# Mutations in a nanobody designed against a Paenibacillus N-acetyltransferase

The target was a GNAT superfamily N-acetyltransferase from Paenibacillus.

Target sequence: MNKTERRSLIASLERLAVHTWPALTAHPYADWLVRVSEGTTKRANSVWTSTYGTIPNNPAWLEEVRNSYRRQDLPLIIQISEASPDGLDPMLEGLSFVKEGESTVMIADIEQMMELTSPAKELPLQYTVQDEHDRIWLTDFLEAEDYGAHTYDFYNRVLAGIQSPKGFVSMHRDQRTAALGTSVIQGDWAALLNVVVHPSMRRQGLGRSLLHQLARWSLDQGAVRMYLQVVESNTAAVRLYQSAGFRPLYKYHYRREILA

Starting nanobody, numbered sequentially rather than by an antibody scheme: QVQLVESGGGMVQPGGSLRLSCAASGFTFSNSEMSWVRRAPGKGPEWVSTISGSDGVTSYADSVKGRFTISRDNAKNTLYLQMNSLKPEDTALYYCARIGSKGDLLVEPHWGQGTQVTVSS

All structures and binding outcomes described here were predicted by computation, and none was measured.

## Mutant 1: p.Val107Gly

In the starting design, which served as the first reference, Val107 of the binder's CDR3 hydrogen-bonded through its backbone to target Arg256. Replacing it with glycine gave a large predicted loss, and the complex could not be modelled reliably. Glycine can make the same backbone bond, so the cost probably lay in lost side-chain bulk or a floppier loop.

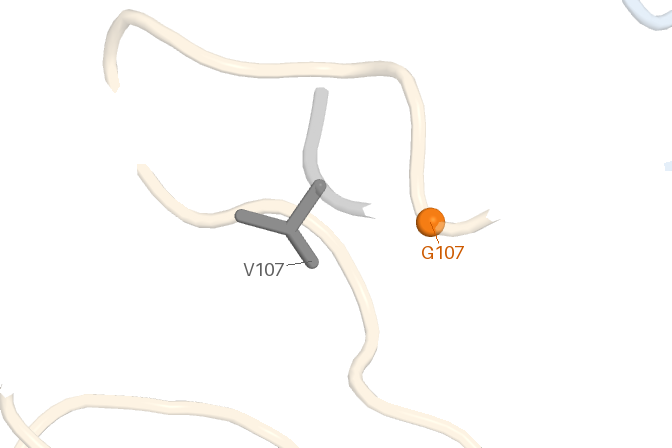
The p.Val107Gly site, with the old side chain gray and the new residue orange; target residues, blue in close-ups, are too distant to appear here. Only one of the repeated predictions is pictured each time, with dashes for its possible hydrogen bonds; the text follows the consensus of the predictions, so the two can differ.

## Mutant 2: p.Gly100Lys

Gly100 in CDR3 only grazed target Glu100. Lysine here was expected to reduce affinity sharply. No dependable binding mode emerged, despite the prospect of pairing opposite charges. The loop may need glycine's small size or backbone freedom at this point.

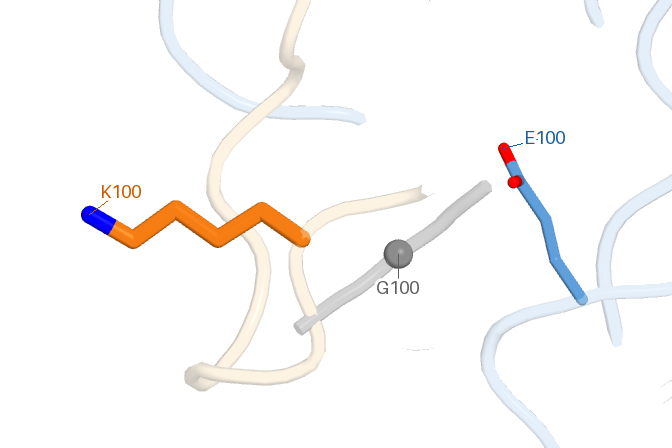
The binder's p.Gly100Lys mutation beside target Glu100.

## Mutant 3: p.Asp104Trp

Binder Asp104 lay against target Thr41, Lys42 and Arg43, hydrogen-bonding to the backbone of the last two. Tryptophan brought a large predicted loss and left the nanobody's placement uncertain. A bulky indole was presumably a poor substitute for a short polar group beside exposed target backbone.

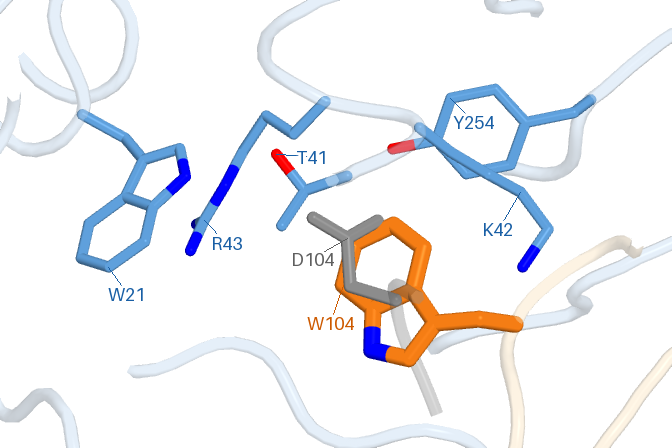
The p.Asp104Trp site with target Trp21, Thr41, Lys42, Arg43 and Tyr254.

## Mutant 4: p.Leu106Phe

Leu106 of CDR3 nestled among target Gly39, Thr41, Lys42 and Ile77, with a main-chain hydrogen bond to Thr40. Phenylalanine was expected to hurt binding. The model offered no trustworthy arrangement, but since both residues are hydrophobic, the ring's size and rigidity were the likelier problem.

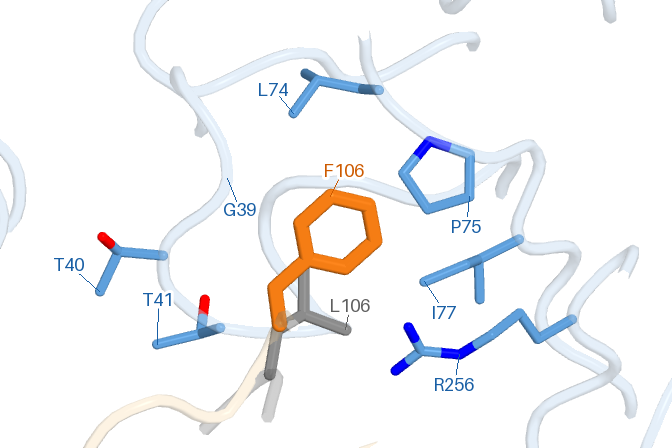
The p.Leu106Phe site among target Gly39, Thr40, Thr41, Pro75 and Ile77.

## Mutant 5: p.Ser59Glu/p.Leu105His

Ser59 in CDR2 rested on target Lys99, while Leu105 in CDR3 touched target Thr40 and Tyr147 and bonded through its backbone to Lys42. Together the mutations produced a large predicted loss. Without a credible complex, there was no evidence that the glutamate paired with the nearby lysine, and neither mutation could be blamed alone.

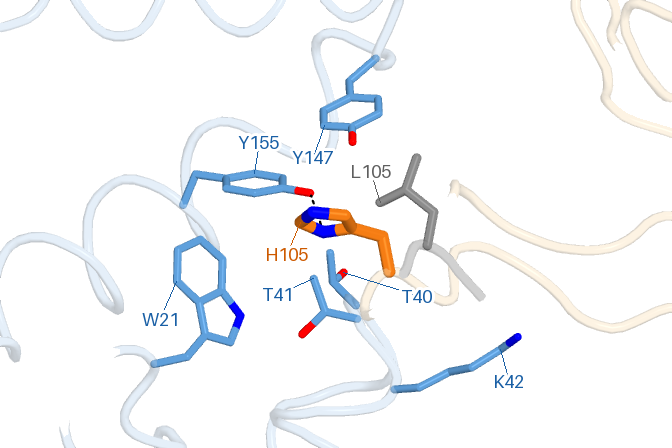
The p.Leu105His site with target Thr40, Lys42, Tyr147 and Tyr155.

## Mutant 6: p.Ile99Trp/p.Asp104Tyr

Binder Ile99 sat against Val98, Glu100 and Arg256 on the target's strands, and binder Asp104 held the target segment from Thr41 to Arg43. Making both aromatic was expected to reduce affinity greatly, and the docking became uncertain. Crowding at either site was plausible, though the two effects could not be separated.

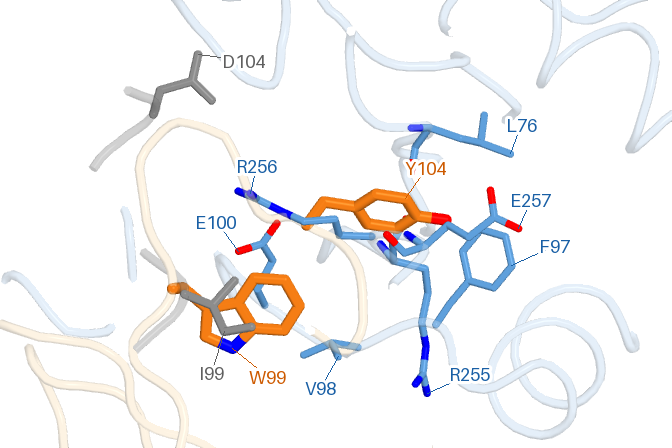
The p.Ile99Trp/p.Asp104Tyr mutations with target Val98, Glu100, Arg255 and Arg256.

## Mutant 7: p.Gly103Met

The backbone of binder Gly103 made a hydrogen bond to target Lys42. Methionine led to a predicted loss, with no well-defined complex to inspect. Its long side chain may have been too much for this part of CDR3 to accommodate.

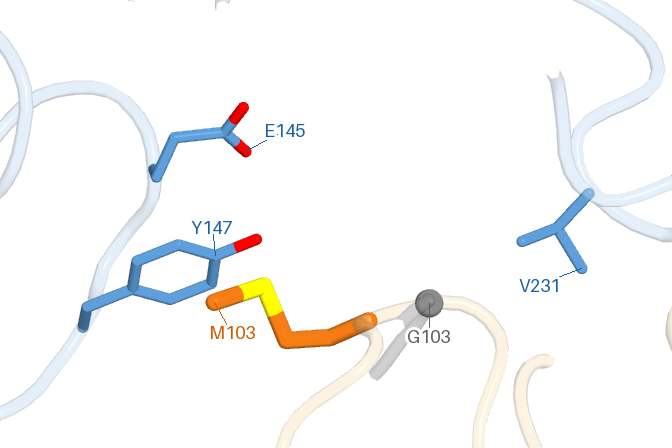
The p.Gly103Met site with target Glu145, Tyr147 and Val231.

## Mutant 8: p.Val57Ser/p.Leu105Glu/p.Val107Gly

Val57 in CDR2 brushed target Glu102 and Glu232. In CDR3, Leu105 contacted target Thr40, Lys42 and Tyr147, and Val107 bonded to target Arg256. The combination was expected to hurt badly, so the starting design remained the reference. No new contacts could be assigned reliably. Glycine at 107 had been very costly alone and could account for the result, which said little about the other two mutations.

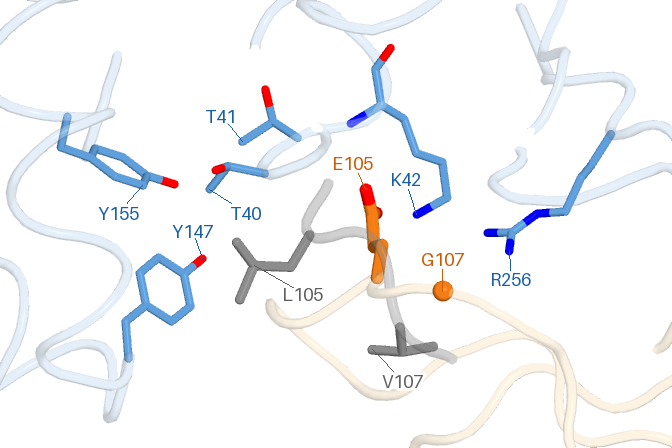
The p.Leu105Glu/p.Val107Gly mutations with target Thr40, Lys42, Tyr147, Tyr155 and Arg256.

## Mutant 9: p.Ser52Gln/p.Leu105Gln

Ser52 in CDR2 scarcely reached target Ser233, while binder Leu105 lay against target Thr40 and Tyr147, its backbone bonded to Lys42. Glutamine at both positions gave a large predicted gain, and this mutant became the reference.

Binder Gln52 packed against target Ser233 and hydrogen-bonded to the backbones of Glu102 and Ser233. Binder Gln105 kept the contact with target Tyr147 and bonded to Tyr155. Elsewhere, binder Val57 settled onto target Glu232, while binder Ser54 lost its bond to target Ser233 and binder Ile99 left target Val98. Glutamine's reach and neutral amide probably suited both polar sites, although this mutant could not apportion the credit.

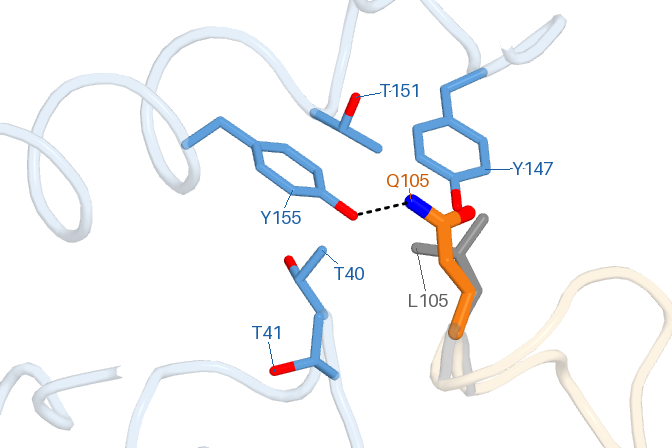
The p.Leu105Gln site with target Thr40, Thr41, Tyr147, Thr151 and Tyr155.

## Mutant 10: p.Gly53Tyr

Gly53 in CDR2 made only glancing contact with target Ser233. Tyrosine was expected to enhance affinity and was carried forward. It lay on target Val231, and its backbone hydrogen-bonded to Ser233. Farther away, binder Glu33 gained a salt bridge to target Lys42, while binder Lys102 lost its salt bridge and hydrogen bond to target Asp146. The ring may have helped by covering more surface and steadying the CDR2 backbone.

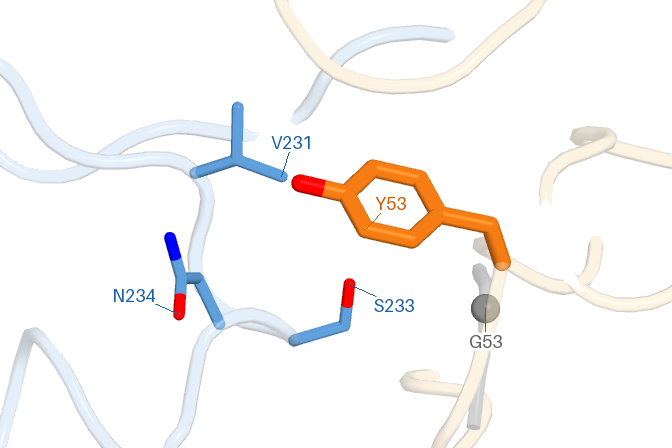
The p.Gly53Tyr site with target Val231, Ser233 and Asn234.

## Mutant 11: p.Gly100Lys/p.Asp104Tyr/p.Pro109Gln

In the reference's CDR3, Gly100 had no persistent target contact, Asp104 engaged target Thr41, Lys42 and Arg43, and Pro109 leaned on target Arg256. The predicted loss was large, and no convincing complex formed in the model. Lysine at 100 and an aromatic at 104 had each appeared in earlier losses, so the glutamine need not have contributed.

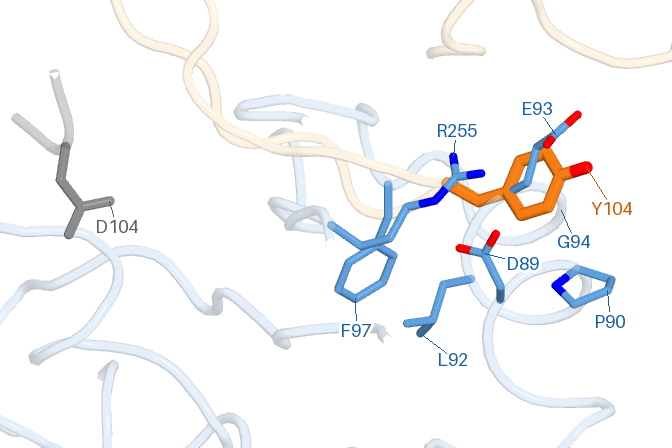
The p.Asp104Tyr mutation with target Asp89, Glu93, Phe97 and Arg255.

## Mutant 12: p.Pro109Met

Binder Pro109, resting against target Arg256, was now mutated alone. Methionine was expected to help, and the mutant became the reference. The new side chain touched the same arginine, while binder Leu106 exchanged its contact with target Thr41 for one with Pro75. These contacts did not clearly explain the gain, though removing proline's constraint may have let CDR3 settle differently.

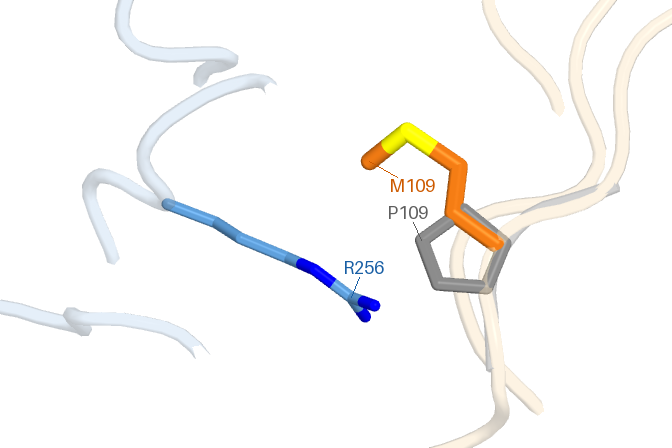
The p.Pro109Met site beside target Arg256.

## Mutant 13: p.Tyr53Phe/p.Gly56Asp/p.Gly103Ala

Binder Tyr53 covered target Val231 and bonded through its backbone to Ser233. Both binder glycines were peripheral, Gly56 skimming target Ser233 and Gly103 skimming target Tyr147 and Tyr155. The result was a predicted gain, and all three mutations were kept.

Binder Phe53 retained the backbone bond and packed against target Ser233, so the hydroxyl seemed dispensable. Binder Asp56 found no lasting partner, whereas Ala103 made a main-chain hydrogen bond with target Gly148. Binder Lys102 gained a salt bridge to target Glu145 and contact with Tyr147, and binder Val57 reached target Glu102. In exchange, binder Asp104 lost its packing and main-chain pairing with target Lys42, and binder Pro45 its bond to target Ser96. CDR3 apparently shifted toward the target's Tyr147 loop, but no single mutation could be credited.

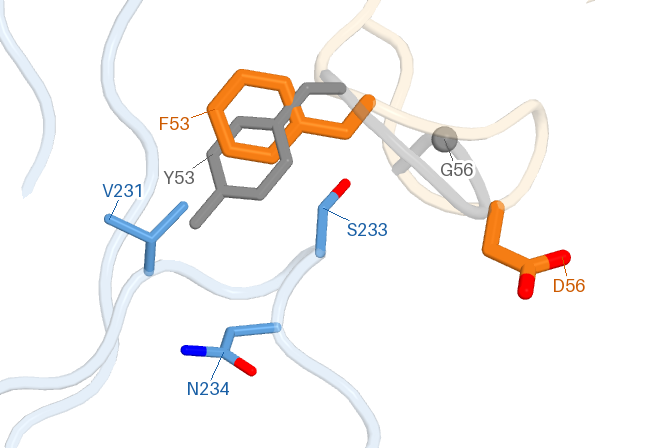
The p.Tyr53Phe/p.Gly56Asp mutations with target Val231, Ser233 and Asn234.

## Mutant 14: p.Gln52His/p.Val57His/p.Glu108Lys

Binder Gln52 bridged the backbones of target Glu102 and Ser233, and binder Val57 touched both residues as well as Glu232. Glu108 in CDR3 lay at the fringe of target Arg256. These mutations were expected to reduce affinity substantially.

Binder His52 still bonded to target Glu102 but lost the backbone bridge. Binder His57 kept only target Glu232 and Ser233, and the new lysine had no stable partner. Binder Thr50 also let go of target Lys99, and binder Glu33 no longer packed against target Glu100. Histidine probably could not reproduce glutamine's geometry, although the other mutations may have shared the blame.

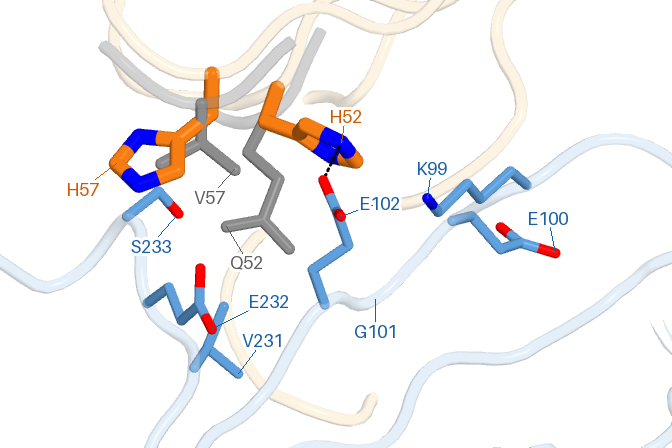
The p.Gln52His/p.Val57His mutations with target Lys99, Glu100, Glu102, Glu232 and Ser233.

## Mutant 15: p.Ile99Tyr

Ile99, near the start of CDR3, packed against target Glu100 and bonded through its backbone to Arg256. Tyrosine caused a large predicted loss, leaving the nanobody without a reliable position. Taken with the earlier tryptophan mutant, this suggested that the site had little room for a large aromatic ring.

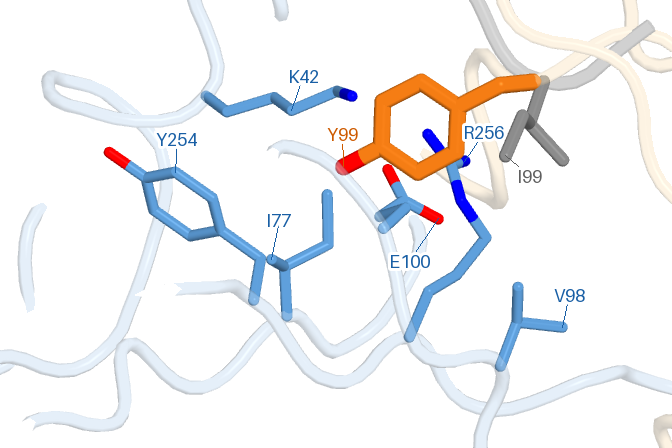
The p.Ile99Tyr site with target Lys42, Val98, Glu100, Tyr254 and Arg256.

## Mutant 16: p.Gln52Ser

This reversion removed the binder glutamine that packed against target Glu102 and Ser233 and bonded to both backbones. It was expected to hurt binding. Serine managed a hydrogen bond to target Ser233 but no bridge. Binder Phe53 also lost its backbone bond to that residue, and binder Lys102 parted from target Glu145 and Tyr147. This single mutation isolated the value of Gln52, which most likely came from its length.

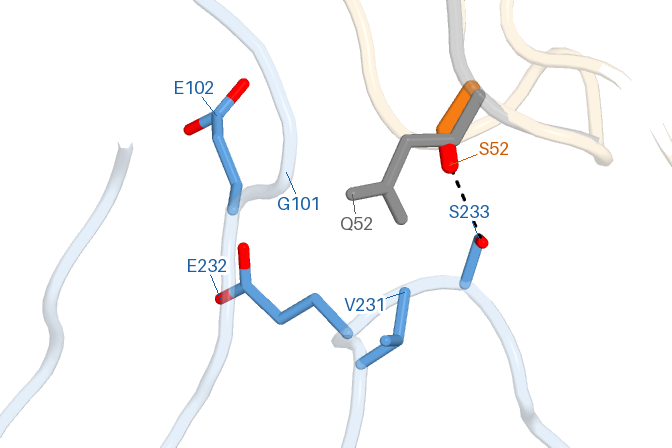
The p.Gln52Ser site with target Gly101, Glu102, Val231, Glu232 and Ser233.

## Mutant 17: p.Gln105Glu/p.Glu108Lys/p.Met109Pro

Binder Gln105 sat among target Thr41, Tyr147 and Thr151, bonding to the Thr41 backbone and to Tyr155. Binder Glu108 and Met109 made only light contact with target Arg256, the methionine also brushing Val98. The predicted loss was large, and the reference stood.

Binder Glu105 traded the glutamine's contacts for a hydrogen bond to target His150. Binder Lys108 made no steady contact, and Pro109 hardly met target Arg256. Binder Lys102, Ala103 and Asp104 lost their respective contacts with target Tyr147, Gly148 and His150. A carboxylate may have been unwelcome near target Glu145 and Asp146, but the mutant also reversed a charge at 108 and undid the favorable mutation at 109.

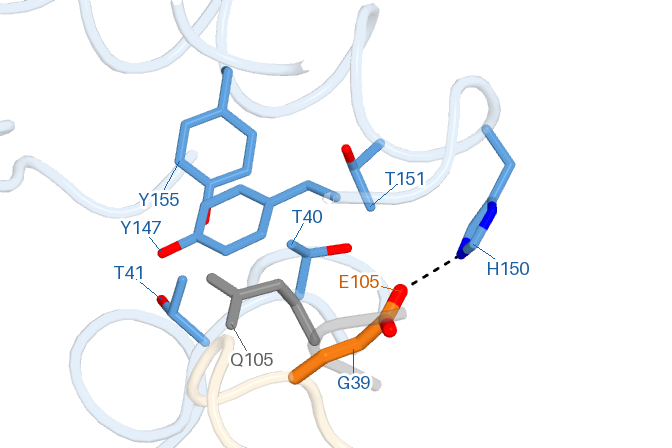
The p.Gln105Glu site with target Thr41, Tyr147, His150, Thr151 and Tyr155.

## The overall design and the target's preferences

The best design was mutant 13, with a large predicted gain over the start and a confidently modelled interface. Relative to the start, it carried p.Ser52Gln/p.Gly53Phe/p.Gly56Asp/p.Gly103Ala/p.Leu105Gln/p.Pro109Met.

Its sequence: QVQLVESGGGMVQPGGSLRLSCAASGFTFSNSEMSWVRRAPGKGPEWVSTIQFSDDVTSYADSVKGRFTISRDNAKNTLYLQMNSLKPEDTALYYCARIGSKADQLVEMHWGQGTQVTVSS

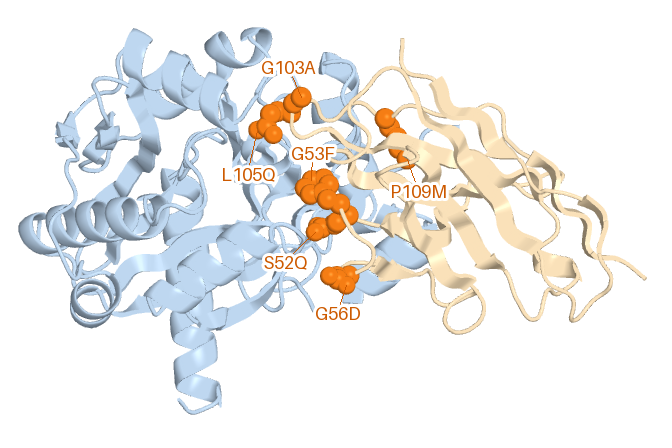
The whole final complex, with the target pale blue, the binder pale orange and side chains that differ from the start as orange spheres.

In CDR2, the predictions favored glutamine at 52 to span the backbones of target Glu102 and Ser233, with an aromatic residue beside it at 53. In CDR3, they favored methionine over proline at 109. Alanine at 103 and a neutral glutamine at 105, reaching target Tyr155, also belonged to the preferred combination, though neither was tested alone. Binder Lys102 paired with target Glu145, and binder Val107 ended up against target Gly39, Lys42, Pro75 and Ile77, much of the patch first held by binder Leu106.

The unmutated framework supplied further packing, with binder Val37, Pro45 and Trp111 on target Ile258, and binder Trp47 on target Glu93, Val98 and Lys99. Binder Glu33 and Thr50 bonded to the adjoining target backbone.

Above all, the predictions favored restraint in CDR3: keeping isoleucine at 99, glycine at 100, aspartate at 104, leucine at 106 and valine at 107, and avoiding aromatic rings at 99, 104 and 106, long side chains at 100 and 103, and glycine at 107.